# Reading a nanobody interface with a DUF6968 protein

The target is a DUF6968 domain-containing protein from Hyphomicrobiales.

Target sequence: MLIATRLITLIQNSNKIQVEVRLFAPIKEEADWICWYEIDWPSARRSSFAAGLDSMQAIYLAQQKIGIDIYMSNHHAKGSIYWQTPNSGYGFPVPKNGRVFLVGEDKIFDG

Starting nanobody, numbered sequentially rather than by an antibody scheme: DVQLQASGGGSVQAGGSLRLSCVASQNINDFLGMGWYRQVPGSQRERVALIADDDTNYAGSVEGRFTISRDNAKNSIYLQMNNLKPEDSAVYYCRAMRYGDYWGQGTQVTVSS

Backbone model:
Amino acid sequence: MLIATRLITLIQNSNKIQVEVRLFAPIKEEADWICWYEIDWPSARRSSFAAGLDSMQAIYLAQQKIGIDIYMSNHHAKGSIYWQTPNSGYGFPVPKNGRVFLVGEDKIFDG
Amino acid sequence: DVQLQASGGGSVQAGGSLRLSCVASQNINDFLGMGWYRQVPGSQRERVALIADDDTNYAGSVEGRFTISRDNAKNSIYLQMNNLKPEDSAVYYCRAMRYGDYWGQGTQVTVSS
Repeated sequence: MLIATRLITLIQNSNKIQVEVRLFAPIKEEADWICWYEIDWPSARRSSFAAGLDSMQAIYLAQQKIGIDIYMSNHHAKGSIYWQTPNSGYGFPVPKNGRVFLVGEDKIFDG
Repeated sequence: DVQLQASGGGSVQAGGSLRLSCVASQNINDFLGMGWYRQVPGSQRERVALIADDDTNYAGSVEGRFTISRDNAKNSIYLQMNNLKPEDSAVYYCRAMRYGDYWGQGTQVTVSS
């Protein structure tokens, strides 16, 4: 079940492309919770997940993983992707060791 | 509708190896992910391994012994099971996740001491 989305803008060959980030409802499994996500890159859809001790932790860890996926992408490295305005950040959390990569509003908010 | 065909189960002695295969009826790149689960009668189905793109997850009891992999060209995932133990005996199911759950029919693995 899809529970949240964000559109980020990718500039590719002077065209603006909308990349949808999708977060899915955490699923309880025997020992833990799994929260799935997608990033719909034009070259290939990125799909992954995070595992948490409860549903809240699984959601939070999945959002951190989304943040790292975007910051580590070639699109970020080229400066060709943005959420609201260029260099303003993407509004996702990152793990503590990833905070050195943050730009714009992401430096101010932990969220 | 998604169909999953699991195969490769059988009987082996402890310390042996088996390779399970699961073939999907559609392009596996369309799923959020795929995985292997196992069930012993009277117990809940438990996660053995998950794969999504190049990310994997293993149950602690199988880590280091089992390897999940996928072949996009063959629309297949695999479970290489090494150093098998009697407690690995179960029916093994493949699962595919998109917006719902799809399950294969299962394949029996029996490990004798």

All structures and effects on binding described here are computed predictions, not laboratory measurements.

## The CDR2 aspartates and the CDR3 loop

The first change, D53E in the binder's CDR2 loop, makes no appreciable difference to the calculation. Binder Asp53 forms a salt bridge with target Arg46, rests against target Ser47 and hydrogen-bonds to that serine's backbone. Glutamate keeps the charge but is one methylene longer. It retains the salt bridge and lies against Arg46, giving up the serine contacts, while the backbone of binder Leu32 picks up a hydrogen bond to Ser47. Gains and losses may cancel, and the starting design remains the current lead.

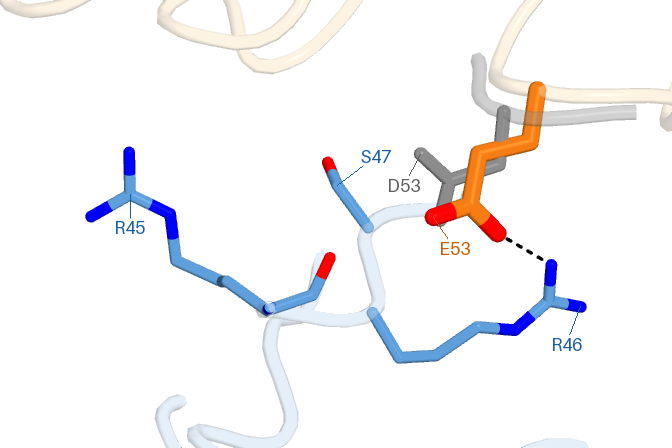
D53E, with the old side chain in gray, the new one in orange, and target Arg45, Arg46 and Ser47 in blue. Only one of the repeated predictions is pictured each time, with dashes for its possible hydrogen bonds; the text goes by what most predictions agree on, which may be fewer bonds.

Two residues along, D55F is strongly disfavored by the calculation. Binder Asp55 makes salt bridges with target Arg46, on a strand, and Lys65, on a helix, and hydrogen-bonds to target Ser48. With phenylalanine here, the binder cannot be placed reliably, so there are no new contacts to read. A bulky, uncharged ring is presumably a poor substitute for a small carboxylate among these polar partners.

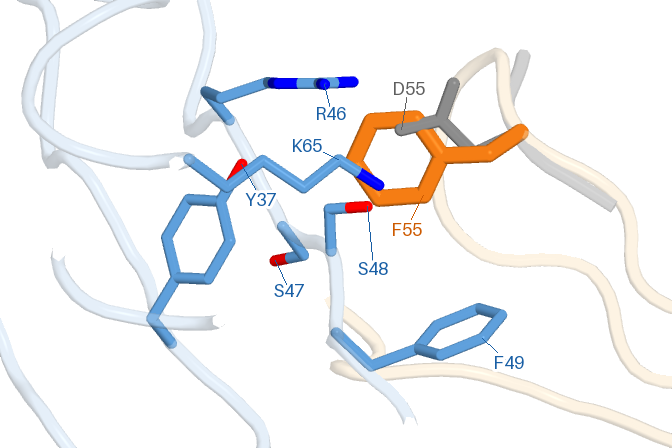
The D55F variant laid onto the earlier pose, with target residues including Arg46, Ser48 and Lys65.

Y99T, in CDR3, comes out about level with the current lead and is not kept. The ring of binder Tyr99 lies against target Phe24, whereas the shorter threonine finds no consistent partner. Elsewhere, binder Arg47 gains packing against target Glu29. Either the aromatic contact contributes little or that adjustment makes up for it.

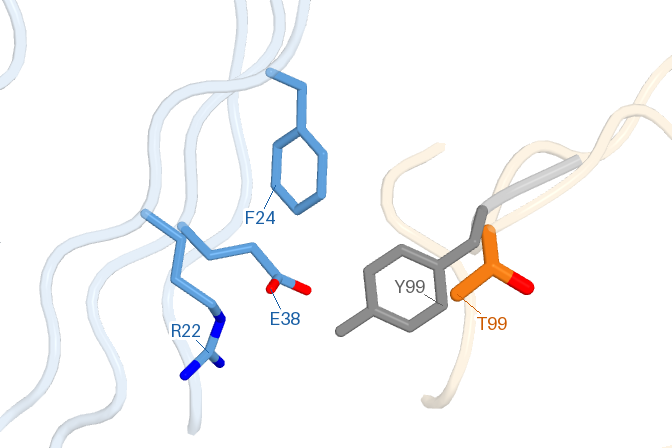
Y99T with target Arg22, Phe24 and Glu38.

Back in CDR2, the calculation is indifferent to D54L, so the current lead stands. Binder Asp54 pairs with the charge of target Arg46, and leucine instead packs against that arginine. The binder shifts, losing the salt bridge from its Asp55 to Arg46 and the contact between its Met97 and target Trp36. These losses do not explain an even result, but it suggests that the charge at position 54 is dispensable.

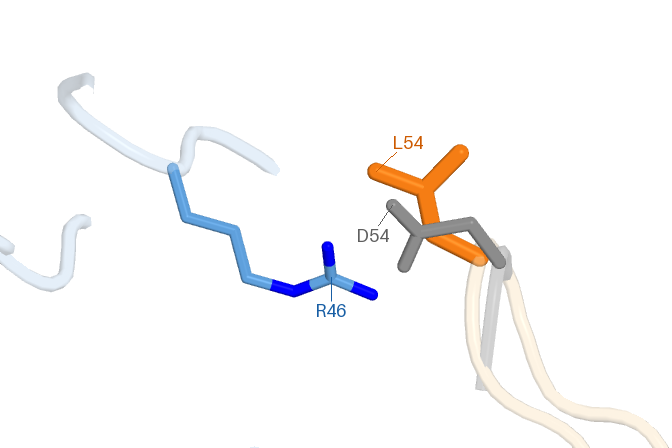
D54L beside target Arg46, with the old binder laid onto the new pose.

M97Y, in CDR3, is favored by the calculation, and this variant becomes the current lead. Both methionine and tyrosine touch target Trp36, so the partner is unchanged. The advantage may lie in the quality of the contact: a flat, rigid ring offers tryptophan a broad surface and has less flexibility to lose than a methionine chain.

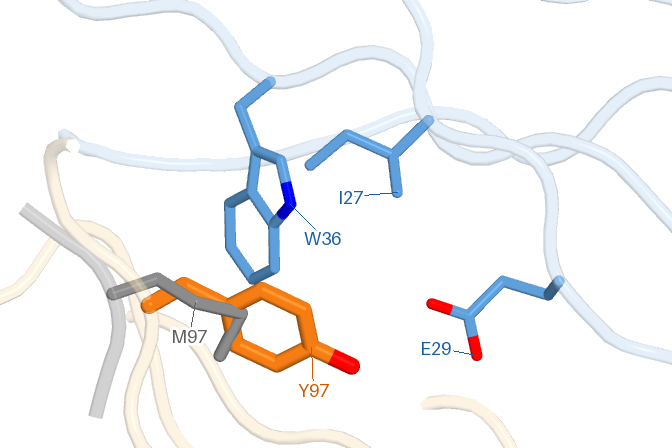
M97Y with target Ile27, Glu29 and Trp36.

## CDR2 and CDR1 along the target's strands

The calculation disfavors D55E, tried on the current lead carrying Tyr97. Glutamate reproduces the aspartate's salt bridges to target Arg46 and Lys65 and its hydrogen bond to target Ser48. However, the binder moves, separating its Leu50 from target Ile34 and its Ala52 from target Phe49. Accommodating a longer side chain may cost packing elsewhere, which is a reason to look beyond the changed residue.

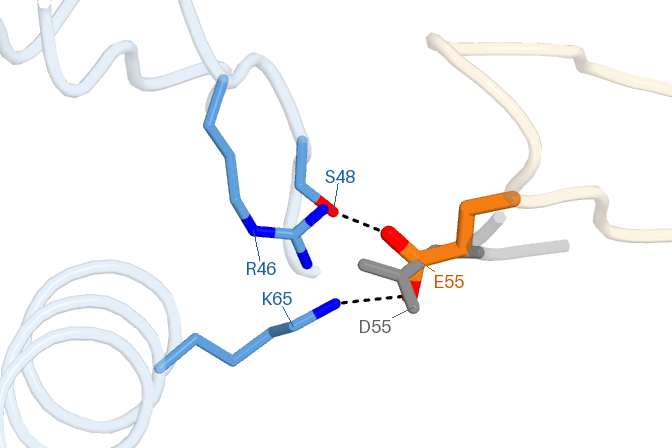
D55E with target Arg46, Ser48 and Lys65.

N57F, also in CDR2, is neither favored nor disfavored and is left behind. Binder Asn57 sits against target Phe49, and phenylalanine does the same, while binder Leu50 loses touch with target Ile34. Any benefit from bringing the aromatic rings together may be offset by that loss.

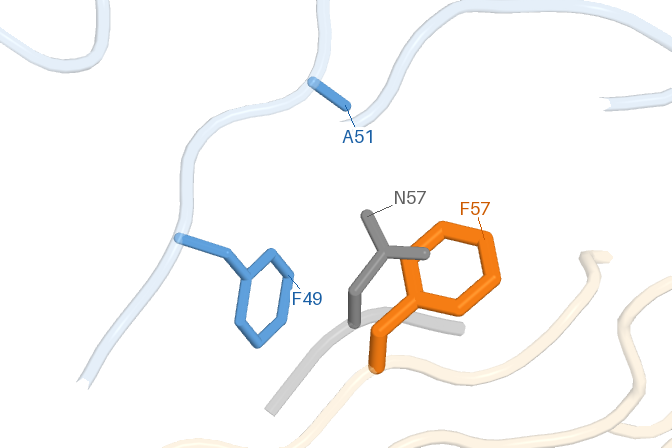
N57F with target Phe49 and Ala51.

In CDR1, G33D is heavily disfavored. Binder Gly33 only grazes target Trp36, and the aspartate variant yields no dependable arrangement of the complex. Glycine fits tight spaces and allows backbone angles that other residues resist. Aspartate could crowd the tryptophan or distort the loop, though the prediction does not distinguish these possibilities.

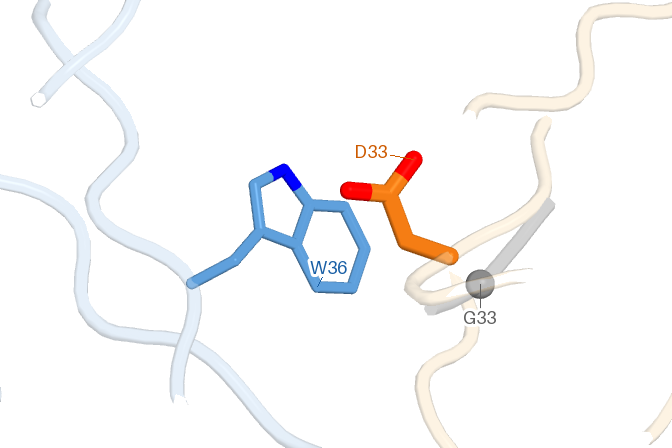
The G33D variant laid onto the earlier pose, beside target Trp36.

## Around target Glu29 and Trp36

At the base of CDR3, the calculation favors R95K, which joins M97Y in the current lead. Binder Arg95 forms a salt bridge with target Glu29, while lysine makes only glancing contact with it in this model. Meanwhile, binder Tyr97 gains a hydrogen bond to Glu29, and binder Asp54 recovers a salt bridge with target Arg46. Lysine keeps the positive charge in a smaller end group, which may let its neighbors settle more comfortably.

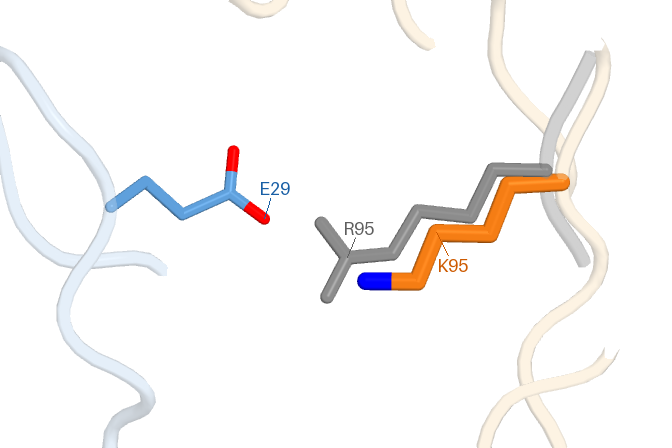
R95K beside target Glu29.

L32M, in CDR1, is favored and is carried forward with M97Y and R95K. Like leucine, methionine nestles against target Phe24, Trp36 and Glu38, and the hydrogen bond from binder Tyr97 to target Glu29 disappears. The contacts alone do not account for the gain. One possibility is that an unbranched, flexible side chain follows this surface more closely than leucine can.

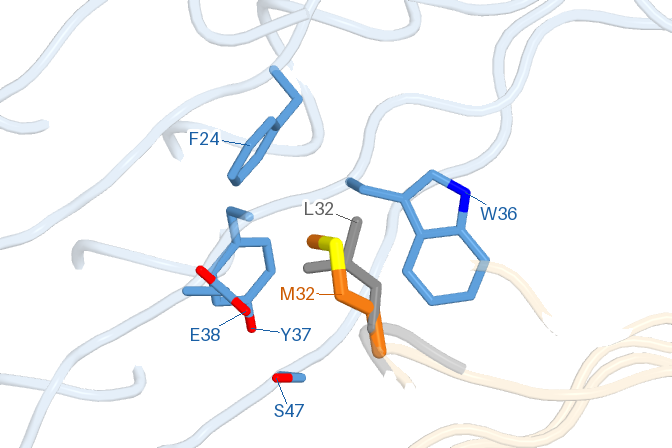
L32M with target residues including Phe24, Trp36 and Glu38.

Next door, G33Y is strongly disfavored against this current lead. The glycine's faint contact with target Trp36 gives way to a complex that cannot be modelled with confidence. A small acid and a large aromatic now share this result, which points toward a need for glycine's size or backbone freedom more than a problem with charge.

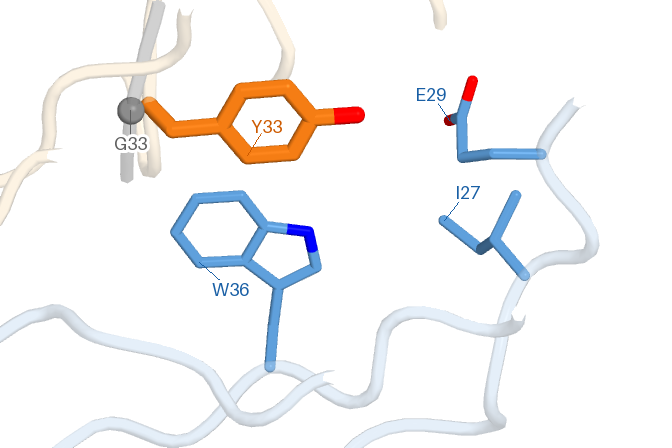
G33Y with target Ile27, Glu29 and Trp36.

## The strand from target Arg46 to Phe49

D53V is disfavored by the calculation. In the current lead, binder Asp53 lies against target Arg46, pairs with its charge and hydrogen-bonds to the backbone of target Ser47. Valine's side chain can make neither polar interaction and scarcely reaches either residue. Since glutamate is tolerated here in the starting design, charge appears to matter more than exact length.

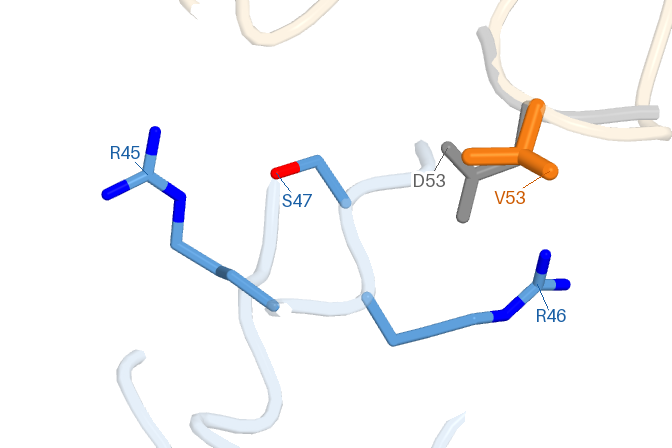
D53V with target Arg45, Arg46 and Ser47.

D55E, now tried with Met32 and Lys95 in the binder, is disfavored by a wide margin. Glutamate again preserves the links to target Arg46, Ser48 and Lys65. Binder Asp53 gains packing against target Ser47, and binder Tyr97 exchanges its contact with target Ile27 for a hydrogen bond to target Glu29. This hardly explains so large a penalty, but in both backgrounds the longer acid comes with lost hydrophobic packing elsewhere. Position 55 seems sensitive to reach even when charge is conserved.

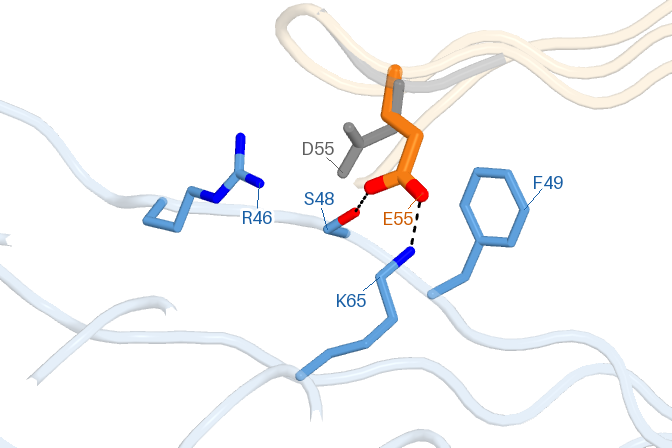
D55E with target Arg46, Ser48, Phe49 and Lys65.

N57W leaves the calculated outcome essentially unchanged and is not adopted. Tryptophan takes over the asparagine's contact with target Phe49. Binder Glu46 is no longer close to target Glu30, which should ease repulsion, but packing is lost between binder Arg47 and target Glu29 and between binder Leu50 and target Ile34. These effects may balance.

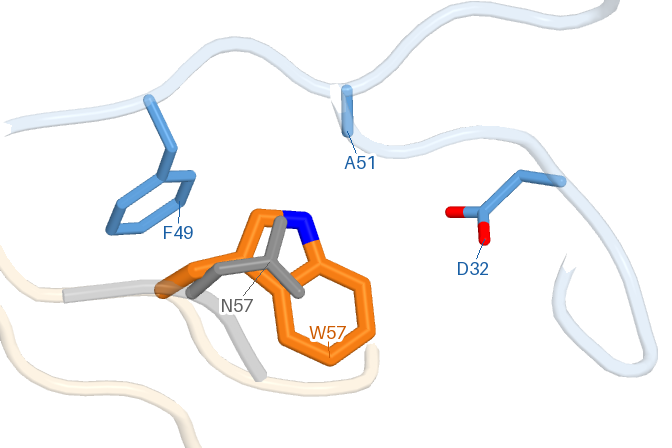
N57W with target Asp32, Phe49 and Ala51.

With N57Q, the calculation shows no preference, and the current lead keeps Asn57. Glutamine meets target Phe49 as asparagine does, with no other contacts altered. Amides and aromatics all fare alike here, suggesting a permissive position where extra bulk earns little.

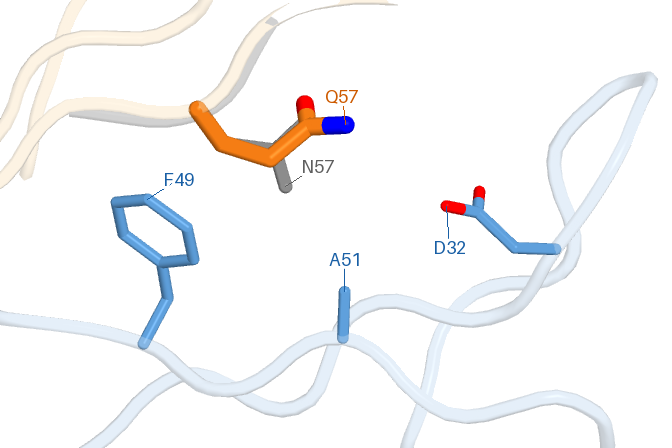
N57Q with target Asp32, Phe49 and Ala51.

## CDR3 and the target's loops

R98K is neutral in the calculation and is not carried forward. Binder Arg98 sits near target Arg45, another positive residue, whereas lysine has no persistent contact with the target. Separating like charges might be expected to help, so the even result suggests that this repulsion costs little.

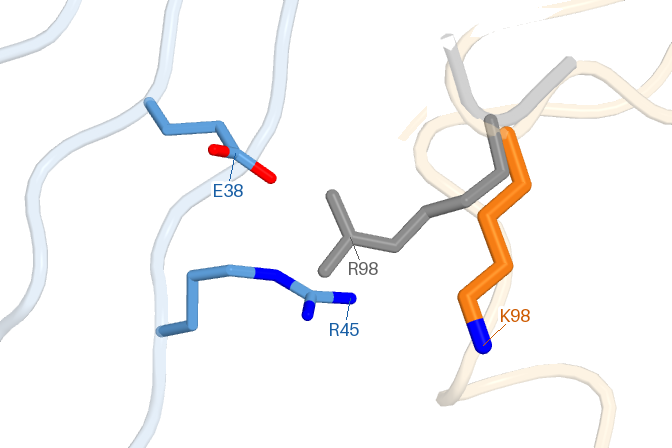
R98K with target Glu38 and Arg45.

The calculation strongly disfavors Y97L. In the current lead, binder Tyr97 spans target Ile27 and Trp36, while leucine reaches only the tryptophan. Tyrosine is thus preferred over both methionine and leucine, which suggests that hydrophobicity alone is insufficient and that the ring's shape or reach matters.

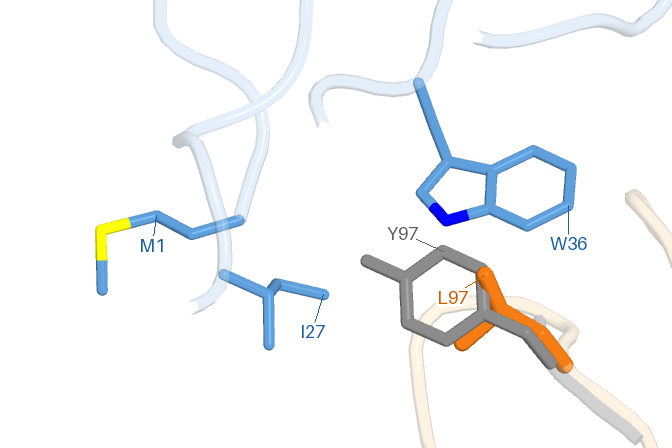
Y97L with target Met1, Ile27 and Trp36.

## The interface as a whole

The best design overall combines L32M, R95K and M97Y. The calculation strongly favors it over the start, and its interface is predicted with moderate confidence.

Final sequence: DVQLQASGGGSVQAGGSLRLSCVASQNINDFMGMGWYRQVPGSQRERVALIADDDTNYAGSVEGRFTISRDNAKNSIYLQMNNLKPEDSAVYYCKAYRYGDYWGQGTQVTVSS

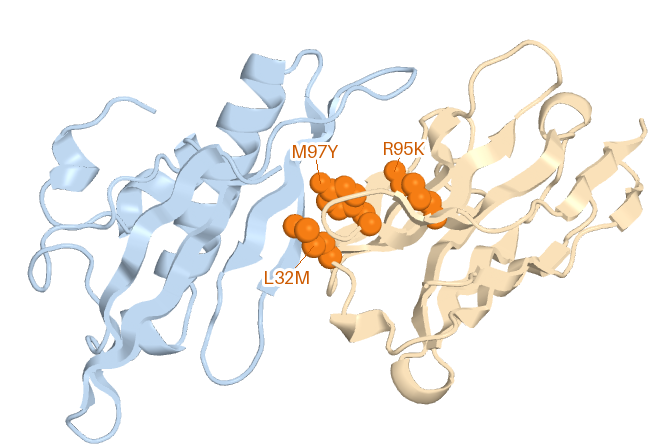
The final complex, with the target in pale blue, the binder in pale orange and the side chains that differ from the start as orange spheres.

The predictions favor a binder that covers the hydrophobic surface around target Trp36. That means a flexible methionine at binder position 32, also touching target Phe24, and a tyrosine ring at 97, extending to target Ile27. Binder Leu50 and Ala52 continue this packing toward target Phe49, although no variant tests them.

Around that surface, the predictions favor complementary charges of suitable size. Binder position 53 calls for an acid facing target Arg46, and position 55 for the short aspartate that joins target Arg46, Ser48 and Lys65. Lysine is preferred to arginine at binder position 95 and forms a salt bridge with target Glu29 in the final model. The binder's framework residues Tyr37 and Arg47, both unvaried, engage that glutamate too.

The changes to avoid, by these predictions, are adding a side chain at binder Gly33, lengthening Asp55 or making it aromatic, trading the acid at 53 for valine, and replacing the ring at 97 with an aliphatic chain. Binder positions 54, 57, 98 and 99 accept the substitutions tried, with no clear gain in predicted binding.